Nanobody substitutions at the surface of CorA

The starting design is a nanobody modelled against CorA, a magnesium and cobalt transport protein from Chitinophagaceae. It sits with all three CDR loops against a patch of helices and neighbouring loops. Every structure and binding outcome here is a computational prediction, and none comes from an assay.

Target sequence, possibly a single domain: MFEKNDKRRLYWLIDQYFSKQINGWTFCNEYYYSYSLEIKSDDLTDIEQSAFSELDKISSRYTDVEEDLIKYPGTYYNEEQLKQKILETKEKLQEQRRV

Starting design, numbered sequentially rather than by an antibody scheme: QVQLQESGGGLVQAGDSLRLSCTTSGSTFNINNRGWFRQAPGEEREFGASITADGRTDYADSVKGRFTISRDNAKNTVYLQMNSLKAEDTAVYYCAAGRGPFLISESRYDYWGQGTQVTVSS

In silico complex, binder last:
């Protein structure tokens, strides 16, 4: 388990999500506590900052409550949208490692 | 246990300003988001404003530009500055606390205060 201020925690949360060890709601909460509250932007590469900031836009508006999607169209994202963005983030970070 | 206490409500005239405060006590581990909701007589409780621990805010369209949410994390207090008050702002105002990420749906707030009455006479 990584500390909340360790950027490796963001990678670990992505792995936990795809291995189904945590659900979307837990991912979004724990991501918020690391990315938004604890991790310093200076500790992130330009690619990491870009990928994680794009993920934050989706994860901060995730809901598993259907009423939210109906009542606030265009404001919230469902599980499939979250999953797709997490996958895009993972792929973008893997491209960083190749260079 | 998280407990929330609102204060600062009262009777004011249309056009007046009022500042609400909400102080949090108890364990707040991972309970970092704060919101203000309101309920007029005979109405459903509705979202007013919210703020994350890192300072991001959101507002209902009906109060945007007139209300400002802010927080002082050292005092465990969140504020709602209400300017240019209207009769339709008359309601019981509830402070709420929940886990991140930031959300406007009341279903995302686990802890609620008892409410403070704001009455705006025309």
């Amino acid at each position: 388990m990584f500390e909340k201020n360790d950027k490796r925690r963001l990678y670990w949360l992505i792995d936990q999500y795809f291995s189904k060890q945590i659900n979307g709601w837990t991912f979004c909460n724990e991501y918020y506590y690391s990315y938004s509250l604890e991790i310093k932007s200076d500790d992130l590469t330009d690619i990491e900052q870009s990928a994680f900031s794009e993920l934050d836009k989706i994860s901060s508006r995730y809901t598993d409550v259907e009423e939210d999607l109906i009542k606030y169209p265009g404001t919230y994202y469902n599980e499939e949208q979250l999953k797709q963005k997490i996958l895009e983030t993972k792929e973008k970070l893997q491209e960083q490692r190749r260079v | 246990q998280v407990q929330l206490q609102e204060s600062g409500g009262g009777l004011v005239q249309a056009g007046d300003s009022l500042r609400l405060s909400c102080t949090t006590s108890g364990s707040t581990f991972n309970i970092n988001n704060r919101g203000w909701f309101r309920q007029a007589p005979g109405e459903e409780r509705e979202f007013g404003a919210s703020i994350t621990a890192d300072g991001r805010t959101d507002y209902a369209d009906s109060v945007k530009g007139r209300f400002t949410i802010s927080r002082d994390n050292a005092k465990n207090t969140v504020y709602l500055q209400m300017n240019s008050l209207k009769a339709e702002d008359t309601a019981v105002y509830y402070c709420a606390a929940g886990r991140g990420p930031f959300l406007i749906s009341e279903s995302r707030y686990d802890y609620w205060g008892q409410g403070t009455q704001v009455t705006v006479s025309s």

CDR1 lies against the target's Tyr33, while CDR2 meets its Tyr32 and Leu37 and forms salt bridges with its Asp56 and Arg61. CDR3 stretches from the helix carrying the target's Trp25 to the loop carrying its Tyr76. Each candidate modifies the running best, initially this design, and substituted residues are always the binder's.

The binder's Ala53 touches the target's Leu37 and makes a backbone hydrogen bond to Tyr32. Gly100 skims the Trp25 helix, and Arg108 rests on Trp25 while pairing with Asp64. Does a candidate with isoleucine in place of Ala53, serine in place of Gly100 and tyrosine in place of Arg108 outperform the running best? No, it is predicted to underperform, and its placement is uncertain. Tyrosine cannot form the salt bridge, which may contribute.

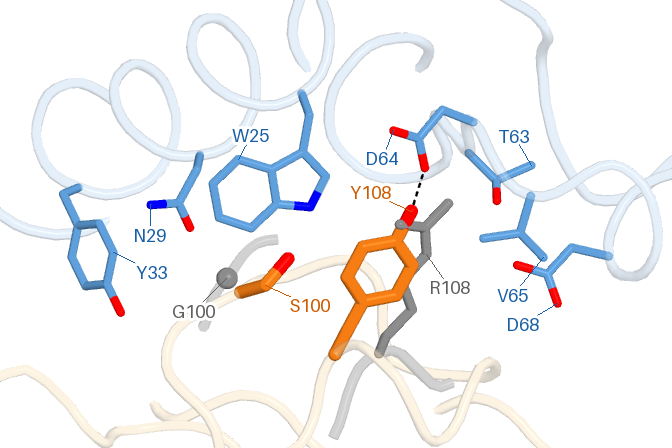
Tyrosine at 108 and serine at 100 near the target's Trp25, Asn29 and Asp64, with old side chains gray, new ones orange and target residues blue. Only one of the repeated predictions is pictured each time, with dashes for its possible hydrogen bonds; the text goes by what most predictions agree on, which may be fewer bonds.

Pro101, next to Gly100, nestles among the target's Cys28, Asn29, Tyr32 and Ser60, and Leu103 touches Trp25 and Tyr76. Suppose the binder had aspartate in place of Gly100, leucine in place of Pro101 and valine in place of Leu103. What would happen to binding? Probably little change. Asp100 meets Asn29, and Leu101, having the backbone NH that proline lacks, hydrogen bonds to it. However, the shorter Val103 misses Tyr76, and the binder's Ser105 loses its bond there, so gains and losses may cancel.

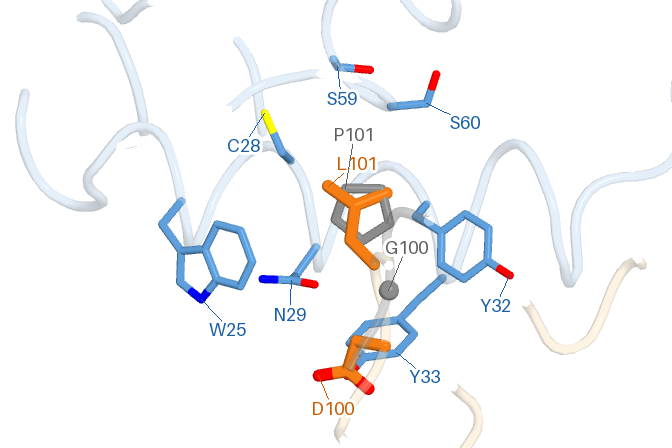
Leucine at 101 and aspartate at 100 beside the target's Cys28, Asn29 and Tyr32.

Arg99 brushes the Trp25 helix, Phe102 leans on the target's Arg61, and Ser105 hydrogen bonds to Asp68 and Tyr76. Do lysine in place of Arg99, leucine in place of Phe102 and arginine in place of Ser105 help binding? No, predicted binding is worse, with no reliable pose. Arginine may be too long for serine's spot, despite the acidic partner.

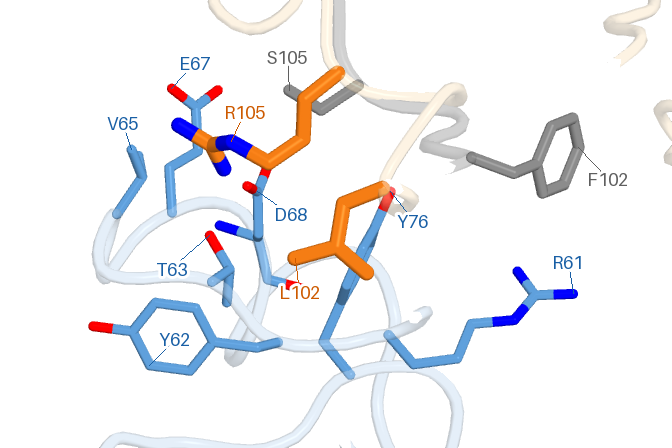
Leucine at 102 and arginine at 105, overlaid on the earlier pose near the target's Arg61, Asp68 and Tyr76.

The binder's Asn32 touches the target's Tyr33, and Pro101 sits between Tyr32 and Ser60. Do phenylalanine in place of Asn32 and tryptophan in place of Pro101 make the binder stickier? No, it is predicted to be about equally sticky. Phe32 also reaches Leu37, while Trp101 adds Trp25 and hydrogen bonds to the backbone of Ser60 and Tyr62. The binder's Asn30 loses its bond to Lys4. Extra contacts evidently need not improve the prediction.

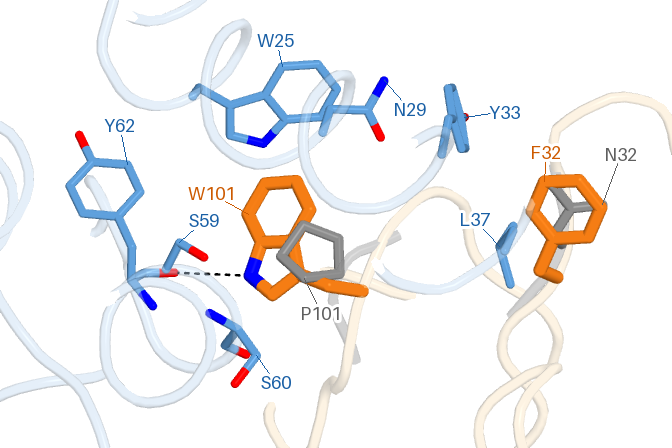
Tryptophan at 101 and phenylalanine at 32 with the target's Trp25, Tyr33, Leu37 and Ser60.

Ile104 lies against the target's Tyr72 and Tyr76, and Ser105 bonds to Asp68 and Tyr76. Is binding gained or reduced with serine in place of Ile104 and arginine in place of Ser105? Reduced, by prediction, and no dependable pose emerges. Serine offers the tyrosine rings little nonpolar surface, and arginine at 105 is again under suspicion.

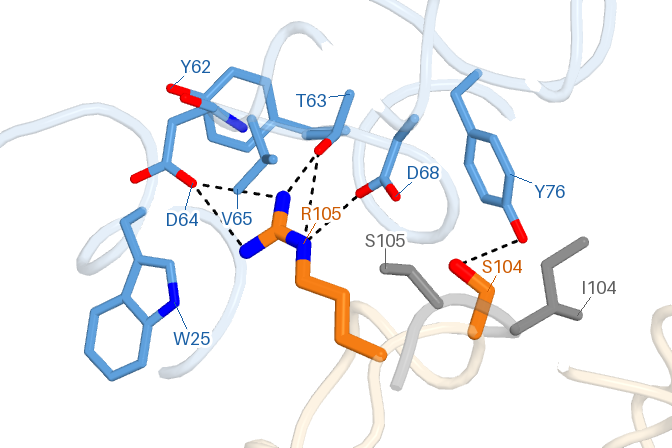
Arginine at 105 and serine at 104 near the target's Val65, Asp68 and Tyr76.

Thr52 grazes the target's Tyr32, while Gly100 skirts the same helix and Pro101 fits against it. If the binder carried aspartate in place of both Thr52 and Gly100, and threonine in place of Pro101, would binding strengthen? No, it would be expected to weaken, and its position is unresolved. Added charge or a more polar residue at 101 might suit this aromatic surface poorly.

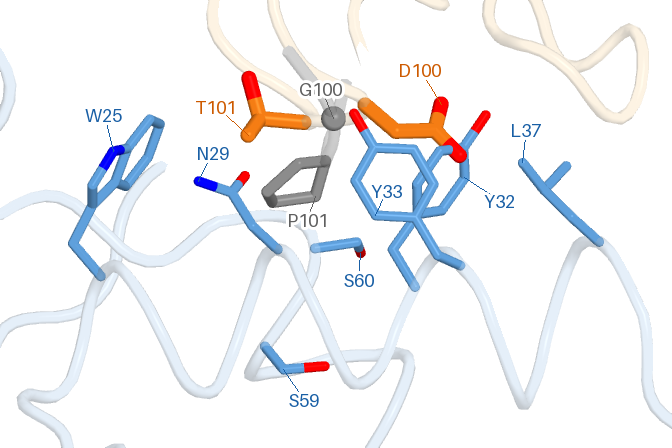
Threonine at 101 and aspartate at 100, overlaid on the earlier pose beside the target's Asn29, Tyr32 and Ser60.

Asn32 touches the target's Tyr33, Pro101 the patch around Tyr32, and Ile104 both Tyr72 and Tyr76. Does a candidate with isoleucine in place of Asn32, leucine in place of Pro101 and phenylalanine in place of Ile104 outperform the running best? Yes, it is predicted to, and it becomes the running best. Ile32 spans the target's Tyr32 and Tyr33, Leu101 keeps Tyr32 and Ser60, and Phe104 adds Thr75. The binder's Asp54 gains a backbone bond to Tyr32, although Asn30 loses its bond to Lys4 and Ser105 its bond to Tyr76. Fuller nonpolar coverage of the tyrosines plausibly helps, but no substitution can claim sole credit.

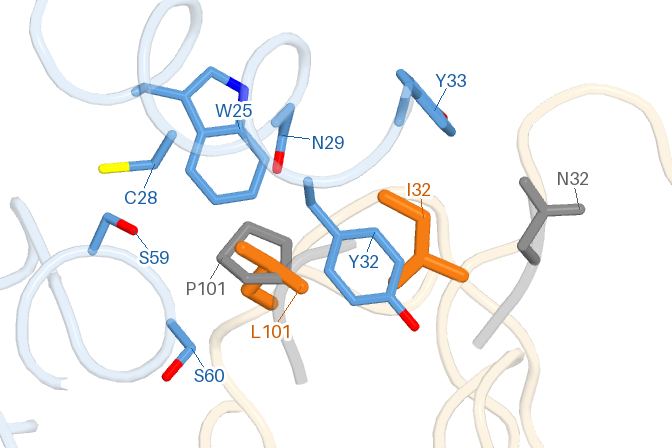
Leucine at 101 and isoleucine at 32 with the target's Tyr32, Tyr33 and Ser60.

Leu103 now makes a backbone hydrogen bond to the target's Tyr76, and Ser107 grazes Val65. What would arginine in place of Leu103 and threonine in place of Ser107 do to binding? Probably very little. Arg103 bonds to the backbone of Ser60 but brings its positive charge near the target's Arg61, perhaps offsetting the benefit. Thr107 stays peripheral.

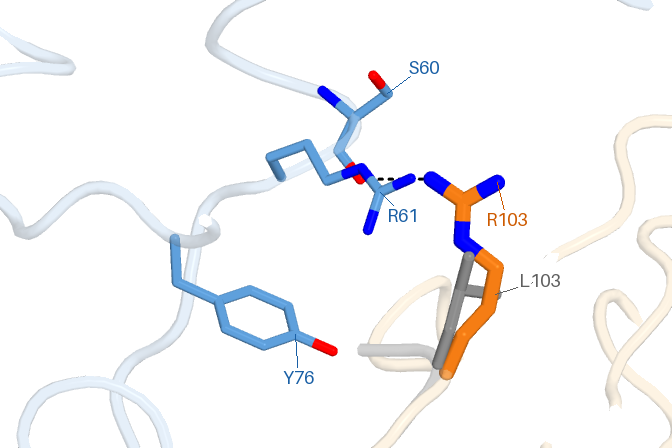
Arginine at 103 with the target's Ser60, Arg61 and Tyr76.

Thr52 still only brushes the target's Tyr32, while Phe102 now lies against Trp25, Tyr62 and Thr63. Do serine in place of Thr52 and tryptophan in place of Phe102 improve binding? No, modelled binding is worse. Ser52 remains marginal, and Trp102 rests on Arg61 instead, suggesting that the larger ring does not fit the previous site.

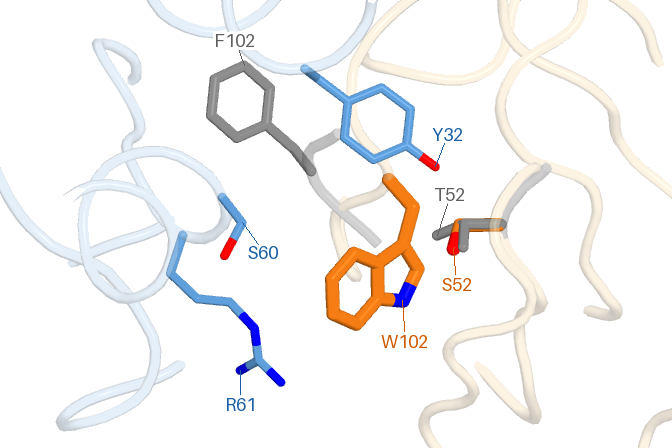
Tryptophan at 102 and serine at 52 near the target's Tyr32 and Arg61, with the old binder overlaid on the new pose.

Ile32 covers the target's Tyr32 and Tyr33, and Leu101 touches Tyr32 and Ser60. Do proline in place of Ile32 and isoleucine in place of Leu101 make the binder stickier? No, it is predicted to be far less sticky, without a trustworthy pose. Proline constrains the backbone and isoleucine branches close to it, so either could distort its loop.

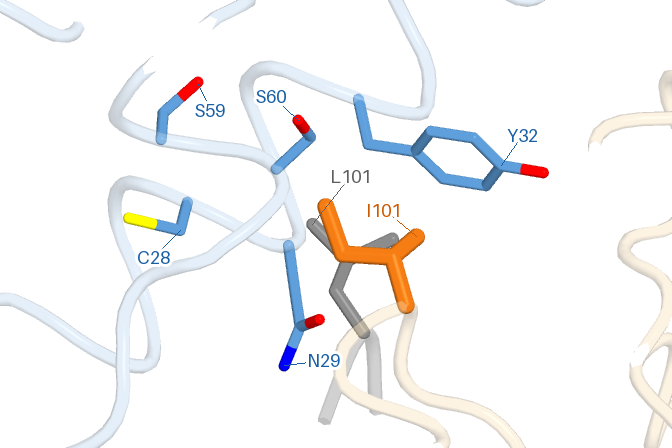
Isoleucine at 101 among the target's Cys28, Asn29, Tyr32 and Ser60.

Thr52 skims the target's Tyr32, Asp54 hydrogen bonds to it and touches Leu37, and Arg99 grazes Asn29 and Tyr33. Is binding gained or reduced with lysine in place of Thr52, serine in place of Asp54 and histidine in place of Arg99? Greatly reduced, in the prediction, with placement left in doubt. A long lysine and a shortened residue 54 may upset the way CDR2 holds Tyr32.

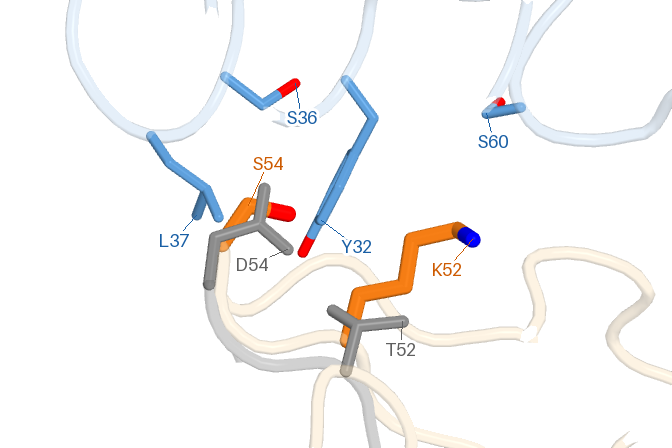
Serine at 54 and lysine at 52 near the target's Tyr32 and Leu37.

The binder's Arg56 pairs with the target's Asp56 and bonds to Ser36 and Ser60. Asp58 pairs with Arg61, and Leu101 touches Tyr32 and Ser60. With valine in place of Arg56, glutamate in place of Asp58 and phenylalanine in place of Leu101, would binding strengthen? No, it would be expected to weaken sharply, and no convincing pose is found. Valine can reproduce none of arginine's polar contacts, a plausible part of the loss.

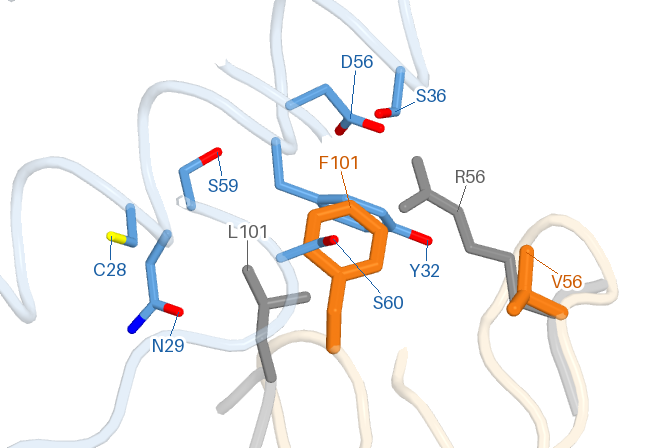
Phenylalanine at 101 and valine at 56, overlaid on the earlier pose near the target's Ser36, Asp56 and Ser60.

Ile32 and Leu101 both meet the target's Tyr32, while Ser105 now only brushes Asp68 and Tyr76. Does a candidate with valine in place of Ile32, phenylalanine in place of Leu101 and tyrosine in place of Ser105 outperform the running best? No, it is predicted to underperform by a wide margin, with an unsettled pose. Valine shortens the reach toward the tyrosines, and the new rings may disturb CDR3.

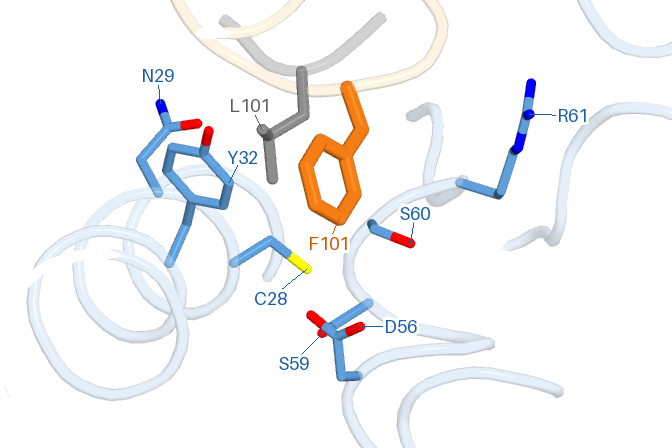
Phenylalanine at 101, overlaid on the earlier pose among the target's Cys28, Tyr32 and Ser60.

Asn30 grazes the target's Tyr33, Leu101 rests on Tyr32 and Ser60, and Ser105 skirts Asp68 and Tyr76. Suppose there were histidine in place of Asn30, phenylalanine in place of Leu101 and alanine in place of Ser105. What would happen to binding? It would probably weaken. His30 stays marginal, and Ala105 makes a backbone bond to Tyr76. Phe101 meets Cys28, Asn29 and Ser60 but leaves Tyr32, a loss that may matter.

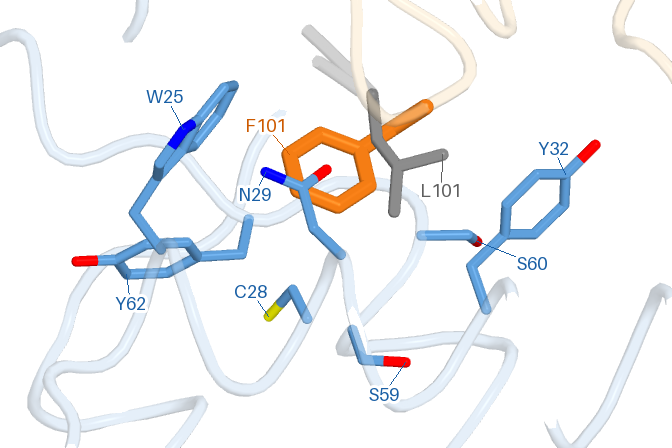
Phenylalanine at 101 with the target's Cys28, Asn29, Tyr32 and Ser60.

Ile32 spans the target's Tyr32 and Tyr33, Gly100 skims Trp25 and Asn29, and Phe104 contacts Tyr72, Thr75 and Tyr76. Do leucine in place of both Ile32 and Phe104, and aspartate in place of Gly100, help binding? No, computed binding is worse. Leu32 holds no lasting contact, Leu104 misses Thr75, and the binder's Asp54 lets go of Tyr32. Those losses apparently outweigh Asp100 reaching Trp25 and new hydrogen bonds along that helix.

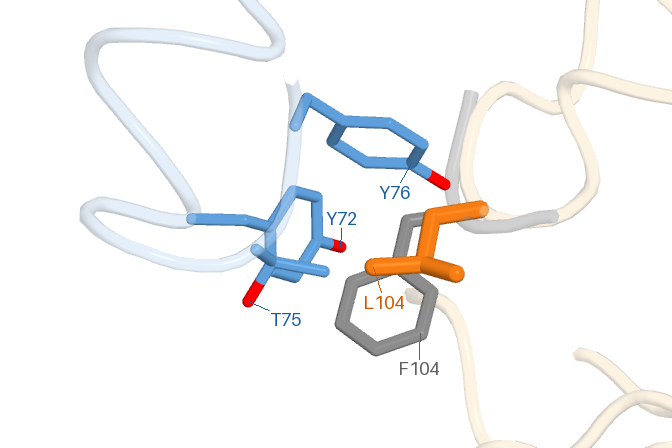
Leucine at 104 beside the target's Tyr72, Thr75 and Tyr76.

The binder's Phe29 has no consistent target contact, and Phe102 lies against Trp25, Tyr62 and Thr63. Does serine in place of both Phe29 and Phe102 make it stickier? Yes, it is predicted to be far stickier, and this candidate becomes the running best. Ser29 brushes Tyr33, and Ser102 makes a backbone bond to Tyr76. Elsewhere, Thr52 bonds to the target's Tyr32, Leu101 bonds to Asn29, and Leu103 settles on Arg61. Removing bulk may let the loops seat better, consistent with leucine and tryptophan at 102 appearing in weaker candidates, though the two serines' effects cannot be separated.

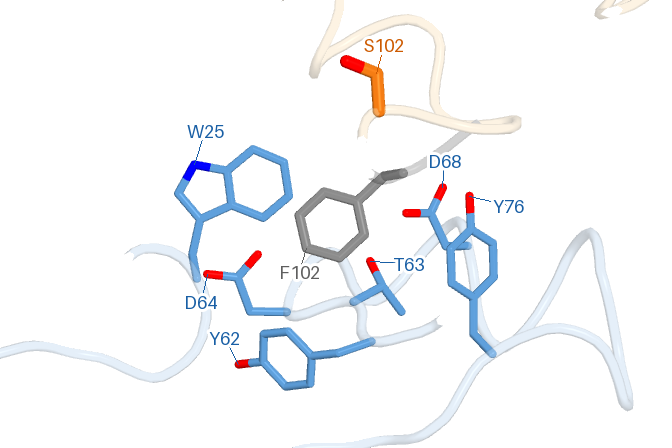
Serine at 102 near the target's Trp25, Tyr62, Thr63 and Tyr76.

Asp58 forms a salt bridge with the target's Arg61, and Ser105 once again bonds to Asp68 and Tyr76. Is binding gained or reduced with serine in place of Asp58 and glycine in place of Ser105? Predicted binding is sharply reduced. Ser58 hardly reaches Arg61, and Gly105 keeps only the backbone bond to Tyr76. The binder's Thr52 and Ser102 also lose their hydrogen bonds, suggesting that the removed side chains help steady the wider interface.

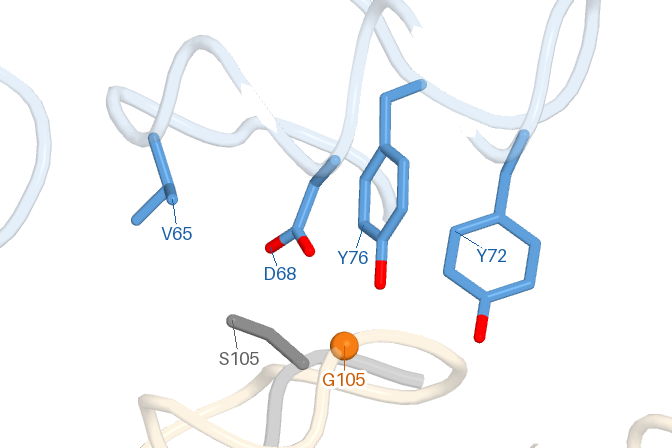
Glycine at 105 near the target's Asp68 and Tyr76.

Asn30 grazes the target's Tyr33, and Thr52 hydrogen bonds to Tyr32. If the binder carried glutamine in place of Asn30 and aspartate in place of Thr52, would binding strengthen? No, it would likely weaken. Gln30 remains peripheral. Asp52 keeps the bond and, along with Ala53, presses against Tyr32, but the binder's Asp54 loses a hydrogen bond there. The neighbouring aspartates may compete for the same hydroxyl.

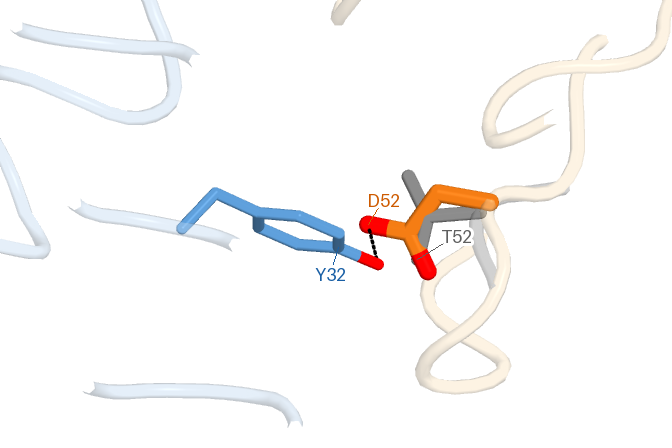
Aspartate at 52 beside the target's Tyr32.

The best design overall carries serine in place of Phe29 and Phe102, isoleucine in place of Asn32, leucine in place of Pro101 and phenylalanine in place of Ile104. It is predicted to bind far better than the starting design, with a confidently modelled interface.

Final sequence: QVQLQESGGGLVQAGDSLRLSCTTSGSTSNIINRGWFRQAPGEEREFGASITADGRTDYADSVKGRFTISRDNAKNTVYLQMNSLKAEDTAVYYCAAGRGLSLFSESRYDYWGQGTQVTVSS

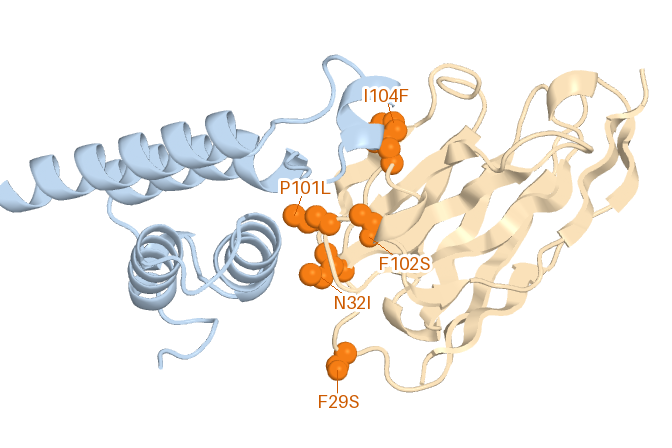
The whole final complex, with the target pale blue, the binder pale orange and side chains that differ from the start as orange spheres.

What does this target want from a binder? The predictions favor nonpolar side chains of particular shapes against its tyrosines: Ile32 over the target's Tyr32 and Tyr33, Leu101 between Tyr32 and Ser60, and Phe104 against Tyr72, Thr75 and Tyr76. They also favor small serines at binder positions 29 and 102, tested only as a pair. Binder position 103 appears more tolerant.

Polar contacts complete the modelled interface. The binder's Thr52, Ala53 and Asp54 hydrogen bond to the target's Tyr32, its Ser105 bonds to Asp68, and its CDR3 backbone holds Tyr76. Salt bridges join the binder's Arg56, Asp58 and Arg108 to the target's Asp56, Arg61 and Asp64, respectively.

The predictions argue against removing those charges, replacing Thr52 or Ser105, returning bulk to position 102, or putting threonine, isoleucine or phenylalanine at 101. Because every candidate combines substitutions, each of these preferences remains an inference.